# Reading a nanobody interface on a thioredoxin domain

The target is a thioredoxin domain-containing protein from Cytophagales: MQNRVLYFTSPGCSVCKVLKPKVKSLVEARYPNLEWREINIAEEREIAAQYSVFTVPVLIIELEGKEYVRLIRAFSLDEVQEKTDRIYSLLFEN

The starting binder is a nanobody: QVQLQESGGGLVQAGESLRLSCAASGGTFRILDMGWFRQAPGKEREFVASIDVDDGRTYAMDFVKGRFTISRDNSKNTLYLQMNSLKPEDTAVYYCAAIAKDLYSRYGSAKEYWGQGTQVTVSS

In silico complex, binder last:
Amino acid sequence: MQNRVLYFTSPGCSVCKVLKPKVKSLVEARYPNLEWREINIAEEREIAAQYSVFTVPVLIIELEGKEYVRLIRAFSLDEVQEKTDRIYSLLFEN
Amino acid sequence: QVQLQESGGGLVQAGESLRLSCAASGGTFRILDMGWFRQAPGKEREFVASIDVDDGRTYAMDFVKGRFTISRDNSKNTLYLQMNSLKPEDTAVYYCAAIAKDLYSRYGSAKEYWGQGTQVTVSS
């Protein structure tokens, strides 16, 4: 079972392009045990549907195959950090 | 806080049409997106179509293109799904979904709201 940050985007999403490097940097620096996975909803339609994602950007955090965080459209790095810190410490008590 | 109520489902014969409606109501909110999903017995829920409320851009799965049309009436805050040339494979519970943000919330992230679903059954 995977521990992942899923970042949903599309080619026409300018906000997604601006936000991606900031969130990816945060995740790589602060949450090294989470794999970063970018999903283009225009190309990976079945995966987007499986996660019920029909807008972008969306950030989902999966721990051991279960979803714990879902942030939709207009979220900040502070929200990402606050929500992720809470669940990350429970699994990776470092 | 946002409530979604679907209507317009029922039993129809193959080749017929149905129009689903979804009325959005509740407190002070801004709807950003609305969409339709469906779930057939024994299958996972699947995305059908959505509309961006601000720019009107629509996004639909290939399996419904040419048969289903998503639209929205801004004056009534109501989402529609016009379903033409219905097939038995379209039999499912159809769910309305909305992405909405509380106008007075200090948090940036929107929330997902779901209706209870409306049954569409297509007989041959």

Residues are numbered sequentially along each chain, without an antibody numbering scheme. All structures and binding effects here are computed, and none has been measured.

The site includes a target strand, R70 to I72, the loop after it, R73 to F75, and a neighboring loop bearing F54 and T55. Helical residues such as R45 and E79 flank it. In the starting model, the binder's framework, CDR2 and CDR3 surround target F54, while its CDR1 and CDR2 aspartates pair with target R73. CDR3 also makes backbone hydrogen bonds with target I72 and A74.

Each round mutates the binder that ranks highest so far, called the current lead.

## 1. A110G

What happens when A110G removes a methyl group from CDR3?

Result: Predicted binding is stronger, and A110G is carried forward. Both alanine and glycine make a backbone-to-backbone hydrogen bond with target I72. Since that contact is unchanged, the gain may come from glycine's smaller size or greater backbone freedom.

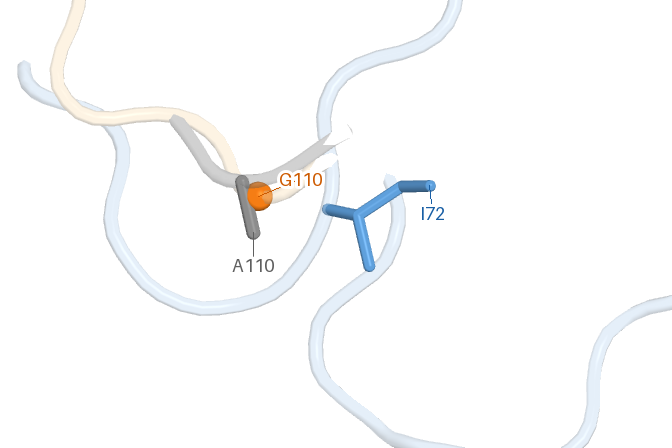
A110G beside target I72, with the old side chain in gray, the new in orange and target residues in blue. Here and below, any dashes link polar atoms that lie close in one sampled model; a bond that most other predictions lack is treated as absent in the text.

## 2. D33E

How does D33E, a longer acid in CDR1, fare?

Result: It ranks far lower and is dropped. Binder D33 hydrogen-bonds to target T55, forms a salt bridge with target R73 and packs against both. With glutamate, no reliable pose emerges. The charge is the same, so the extra methylene probably misplaces the carboxylate.

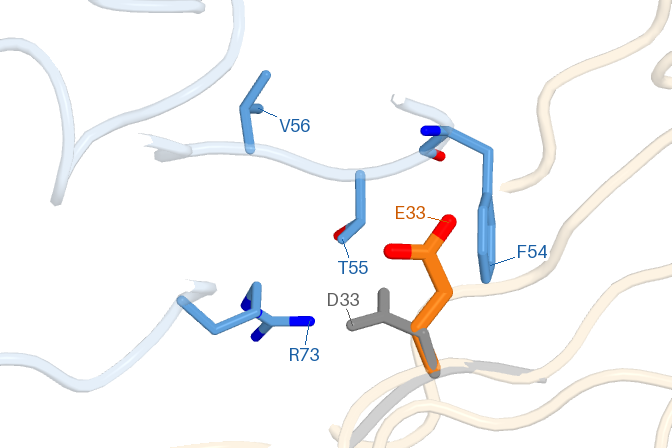
D33E laid onto the earlier pose, with target F54, T55, V56 and R73.

## 3. D52N

What follows when D52N neutralizes an acid in CDR2?

Result: The variant ranks higher and becomes the current lead. Binder D52 has a salt bridge with target R73, whereas asparagine only grazes it. Binder D54 takes up that pairing, and binder S50 and Y59 gain packing on target F54 and I41, respectively. Handing the arginine to another acid may let the loop sit better.

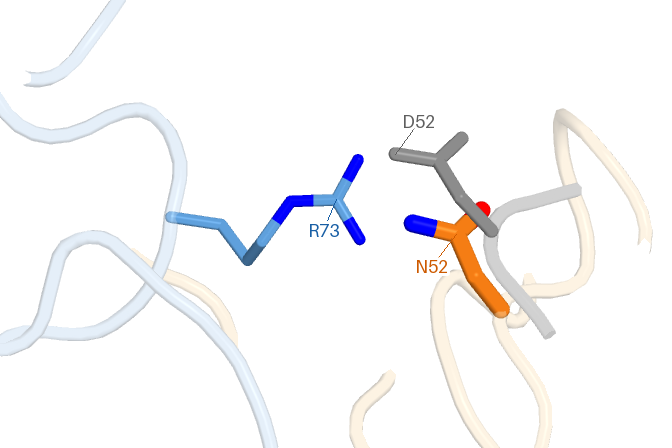
D52N with target R73.

## 4. I99V

Does shortening a CDR3 side chain with I99V matter?

Result: Predicted binding is about the same, so I99 stays. Valine packs against target F54 and I72 just as isoleucine does, suggesting that the extra carbon is dispensable. Elsewhere, binder Y59 loses contact with target I41, while a potentially repulsive approach of binder K65 to target R45 disappears.

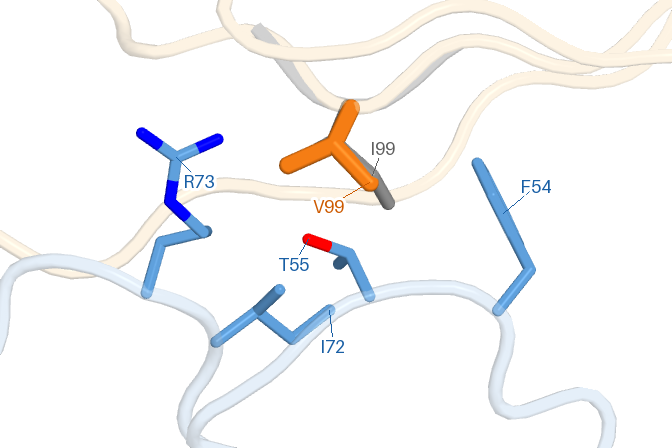
I99V with target F54, T55, I72 and R73.

## 5. K111D

What does reversing a CDR3 charge with K111D do?

Result: Predicted binding is weaker, and the lead keeps K111. Neither residue touches the target consistently, so contacts do not explain the loss. Loop shape or longer-range electrostatics could be involved.

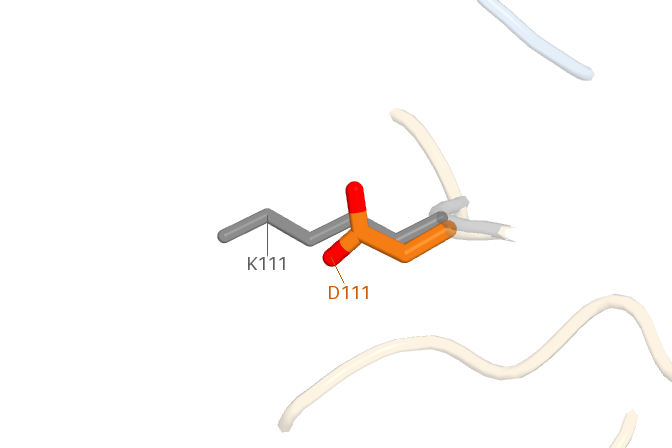
K111D, with no target residue near enough to draw.

## 6. Y107P/E112G

How does CDR3 respond to the pair Y107P/E112G?

Result: The pair ranks far lower and is set aside. In the lead, binder Y107 lies against target E79, E82 and K83 and hydrogen-bonds to E82. Binder E112 forms a salt bridge with target R70 and packs on target I72.

The variant docks differently, with P107 just brushing target R73 and the G112 backbone bonding to target S14. Proline restricts a backbone and glycine loosens it, so the loop may be reshaped, but neither mutation can be blamed alone.

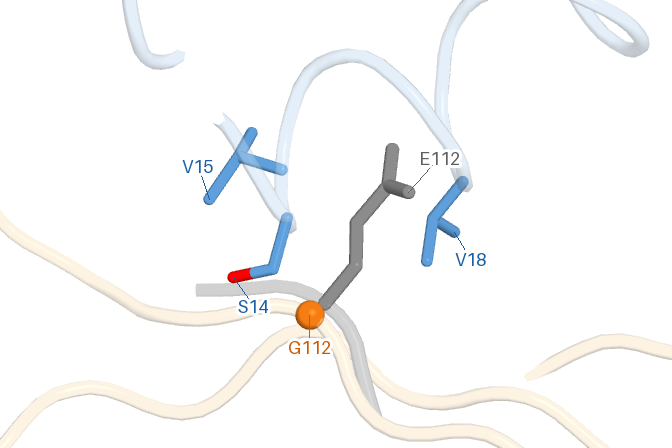
E112G with target S14, V15 and V18, the old binder laid onto the new pose.

## 7. E112M

What if E112M puts a flexible, nonpolar side chain in CDR3?

Result: Predicted binding is stronger, making this the current lead. Binder position 112 gives up its salt bridge with target R70 and its contact with target I72, and packs against target F54 instead. Binder Y59 also reaches that ring, and binder M61 meets target A49. Covering the aromatic ring may be worth more than the salt bridge, which must compete with water.

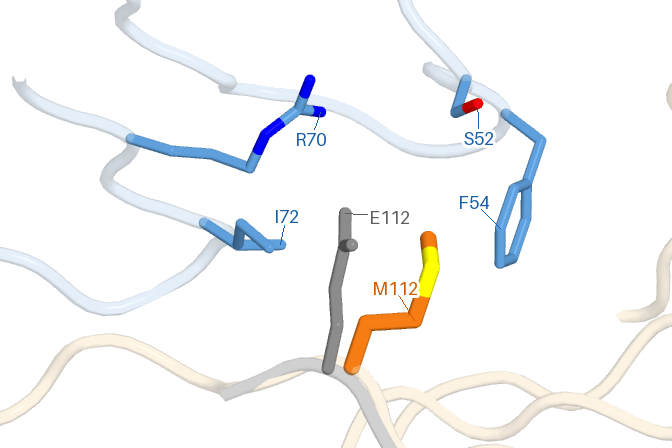
E112M with target S52, F54, R70 and I72.

## 8. Y107S

What comes of Y107S, which trades a CDR3 ring for a small polar group?

Result: The ranking is essentially unchanged, and Y107 remains. Serine hydrogen-bonds to target E79, replacing tyrosine's broad contact with target E79, E82 and K83. Binder R106 loses its salt bridge with target E82, and binder S109 its backbone bond to target E79. These helix contacts apparently add little or are easily replaced.

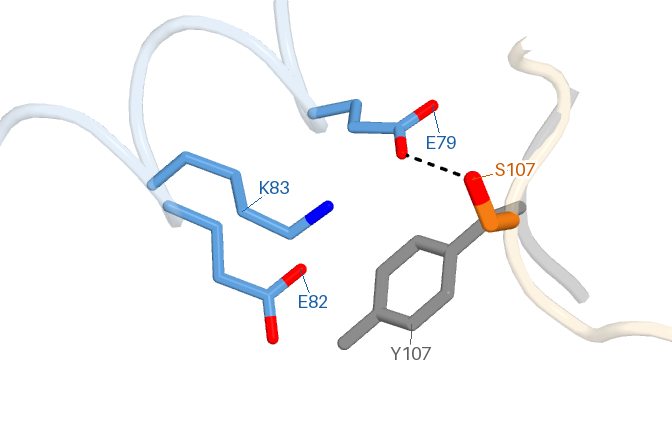
Y107S with target E79, E82 and K83.

## 9. G108P/M112L

Where does the CDR3 pair G108P/M112L rank?

Result: It ranks higher, and both mutations are carried forward. Binder G108 offers a backbone hydrogen bond to target E79, while proline packs against target A74 instead. Binder L112 only skims target S52, F54, R70 and I72, where methionine rests on F54.

Binder D33 and A97 gain packing on target F54, and binder F37 on target A49. Binder S50 loses its bond to the target F54 backbone, and binder Y59 its contacts with target I41. Proline may steady the loop, but the two mutations' contributions cannot be separated.

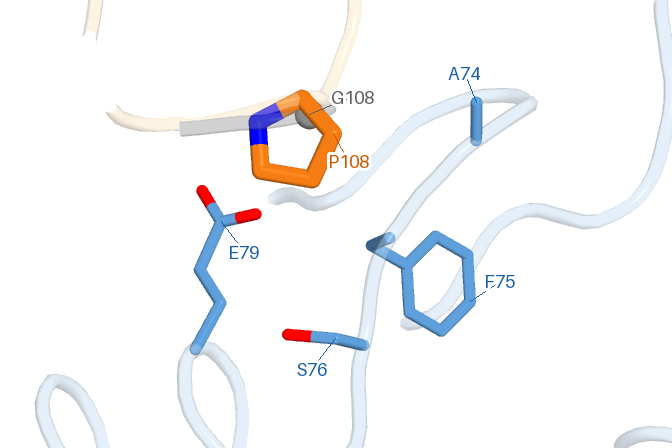
G108P with target A74, F75, S76 and E79.

## 10. I99V

How does I99V behave in this altered CDR3?

Result: Predicted binding again holds level, and the lead retains isoleucine. Either residue packs against target F54 and I72, so the mutations nearby do not seem to change what this position needs.

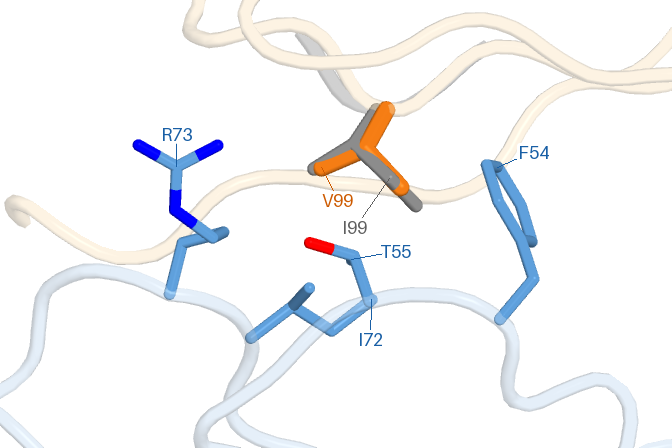
I99V with target F54, T55, I72 and R73.

## 11. S109R

What is the effect of S109R, a long, positive side chain in CDR3?

Result: Predicted binding is far weaker, so S109 stays. Serine nestles against target L71, hydrogen-bonds to the target I72 backbone and pairs its own backbone with target A74. The arginine variant has no dependable pose. A likely reason is lack of room where the two chains run so close.

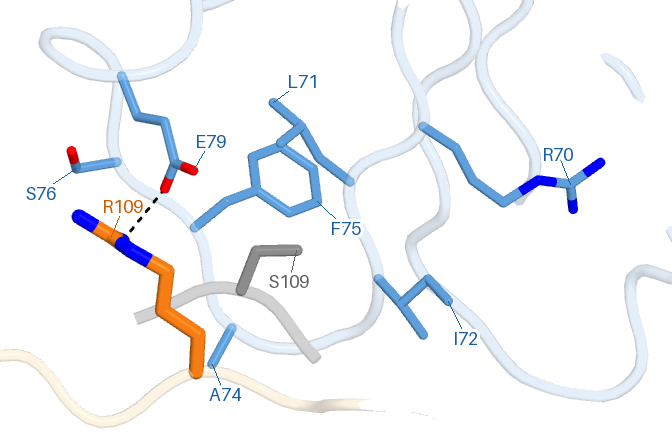
S109R with target R70, L71, I72, A74, F75, S76 and E79.

## 12. F29Y

Does adding a hydroxyl to CDR1 through F29Y change anything?

Result: It ranks about the same and is not kept. Neither ring makes lasting contact with the target, which probably explains the indifference. Binder F37 gains a contact with target S52, without evident benefit.

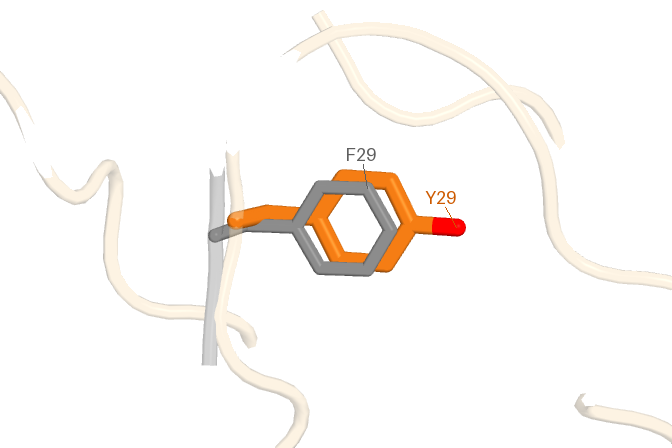
F29Y, with no target residue within drawing range.

## 13. T28N

What about T28N, an exchange of polar residues in CDR1?

Result: Predicted binding is similar, and the lead is unchanged. Neither threonine nor asparagine engages the target steadily. Binder Y59 stops packing on target R45, at no apparent cost.

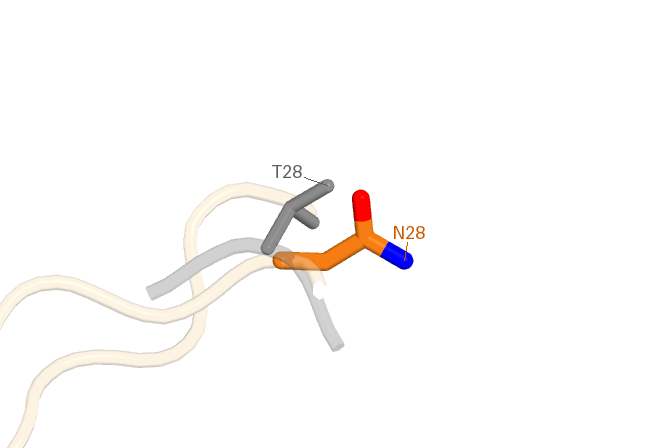
T28N, with no target residue close enough to show.

## 14. G110F

How does an aromatic ring in CDR3, from G110F, fare?

Result: It ranks lower, and glycine stays. Phenylalanine preserves the backbone bond with target I72 and adds packing on target I72 and A74. Binder F37 and I99 also gain contacts, with target S52 and T55, respectively. However, binder D54 loses its salt bridge with target R73, and binder P108 leaves target A74. The ring seems to displace better interactions than it adds.

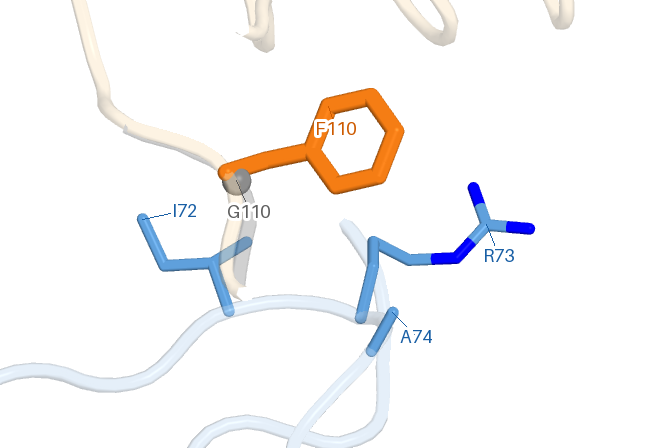
G110F with target I72, R73 and A74.

## 15. G110L

What does an aliphatic side chain, G110L, do at the same spot?

Result: Predicted binding is far weaker, and the mutation is discarded. Leucine keeps the backbone bond with target I72 and packs against target I72 and R73. Binder L32 and D54 lose their contacts with that arginine, and binder D33 its packing on target F54. Leucine is smaller than phenylalanine yet does more harm, perhaps because it intrudes on the arginine.

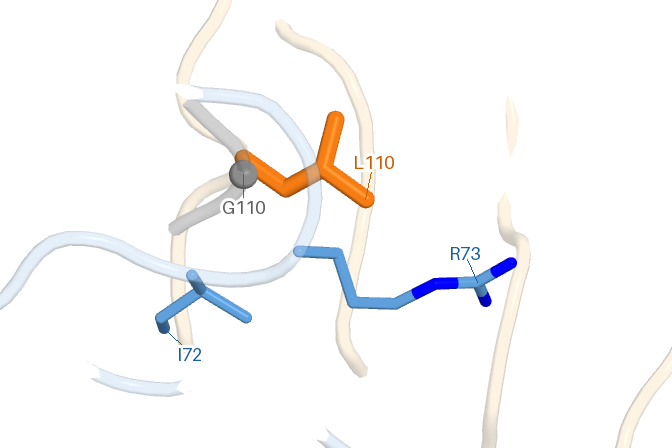
G110L with target I72 and R73.

## 16. I99V/S109G

What happens when I99V/S109G trims two CDR3 side chains together?

Result: The pair ranks level with the current lead and is not adopted. Binder V99 still packs against target F54 and I72. Binder G109 retains the backbone pairing with target A74 but lacks serine's contacts with target L71 and I72. Since I99V alone is neutral, serine's side chain looks dispensable too.

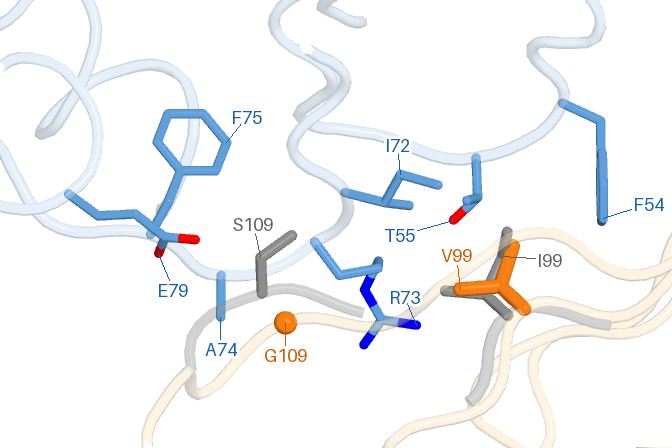
I99V/S109G with target F54, T55, I72, R73, A74, F75 and E79.

## 17. G110W

How does CDR3 take G110W, with its two fused rings?

Result: The variant ranks far lower, leaving the lead as it is. Glycine bonds to the target I72 backbone, but with tryptophan no convincing pose forms. Alanine, phenylalanine and leucine also trail glycine, which suggests there is little room for a side chain here.

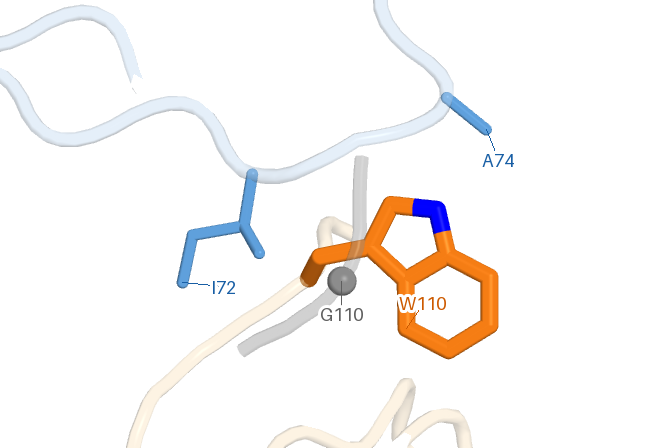
G110W with target I72 and A74.

## 18. I99L

What does I99L, a swap between isomers in CDR3, bring?

Result: Predicted binding is far weaker, and I99 is retained. Isoleucine packs against target F54 and I72, whereas leucine leaves the pose uncertain. Isoleucine and valine both branch at the beta carbon and leucine branches one carbon farther out, so shape probably matters more than size.

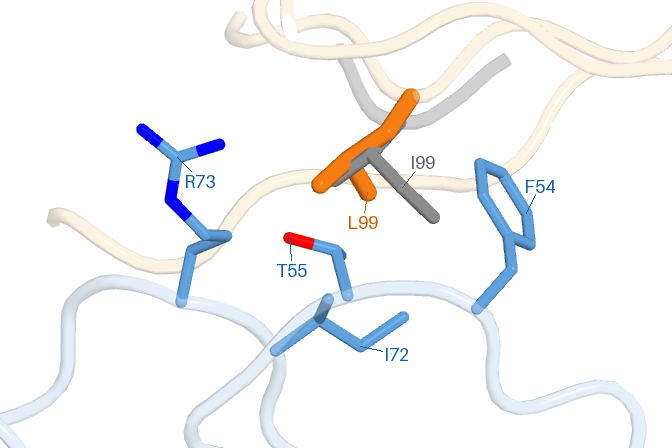
I99L with target F54, T55, I72 and R73.

## What this target wants from a binder

The best design, from round 9, carries D52N/G108P/A110G/E112L. It ranks far higher than the start, and its interface is predicted with confidence.

Its sequence is: QVQLQESGGGLVQAGESLRLSCAASGGTFRILDMGWFRQAPGKEREFVASINVDDGRTYAMDFVKGRFTISRDNSKNTLYLQMNSLKPEDTAVYYCAAIAKDLYSRYPSGKLYWGQGTQVTVSS

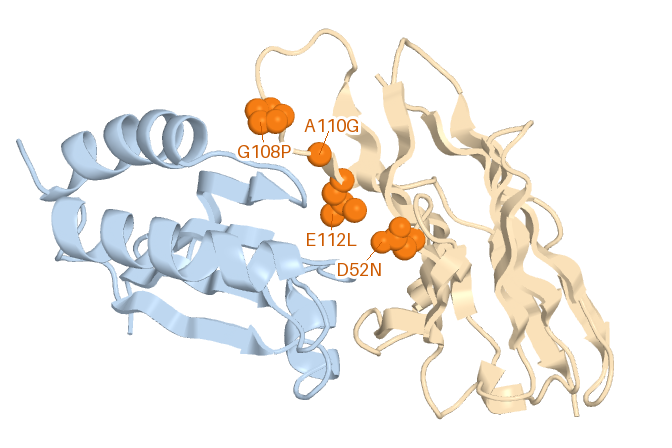
The final complex, with the target in pale blue, the binder in pale orange and side chains that differ from the start as orange spheres.

The predictions favor a mostly nonpolar cradle for target F54, built here from binder F37, F47, A97 and I99, with D33 and S50 alongside. Position 99 suits isoleucine or valine. At binder position 112, methionine outranks glutamate, and leucine is favored when introduced together with P108.

Around target R73, the favored arrangement has binder D33 and D54 forming salt bridges, L32 packing alongside and a neutral asparagine at 52. Along target I72 and A74, the models favor backbone pairing through small binder residues: serine or glycine at 109 and glycine at 110. Binder positions 28, 29 and 107 tolerate the single mutations tried.

In the binder, the predictions argue against bulk at 109 or 110, leucine at 99, glutamate at 33, aspartate at 111 and the pair Y107P/E112G.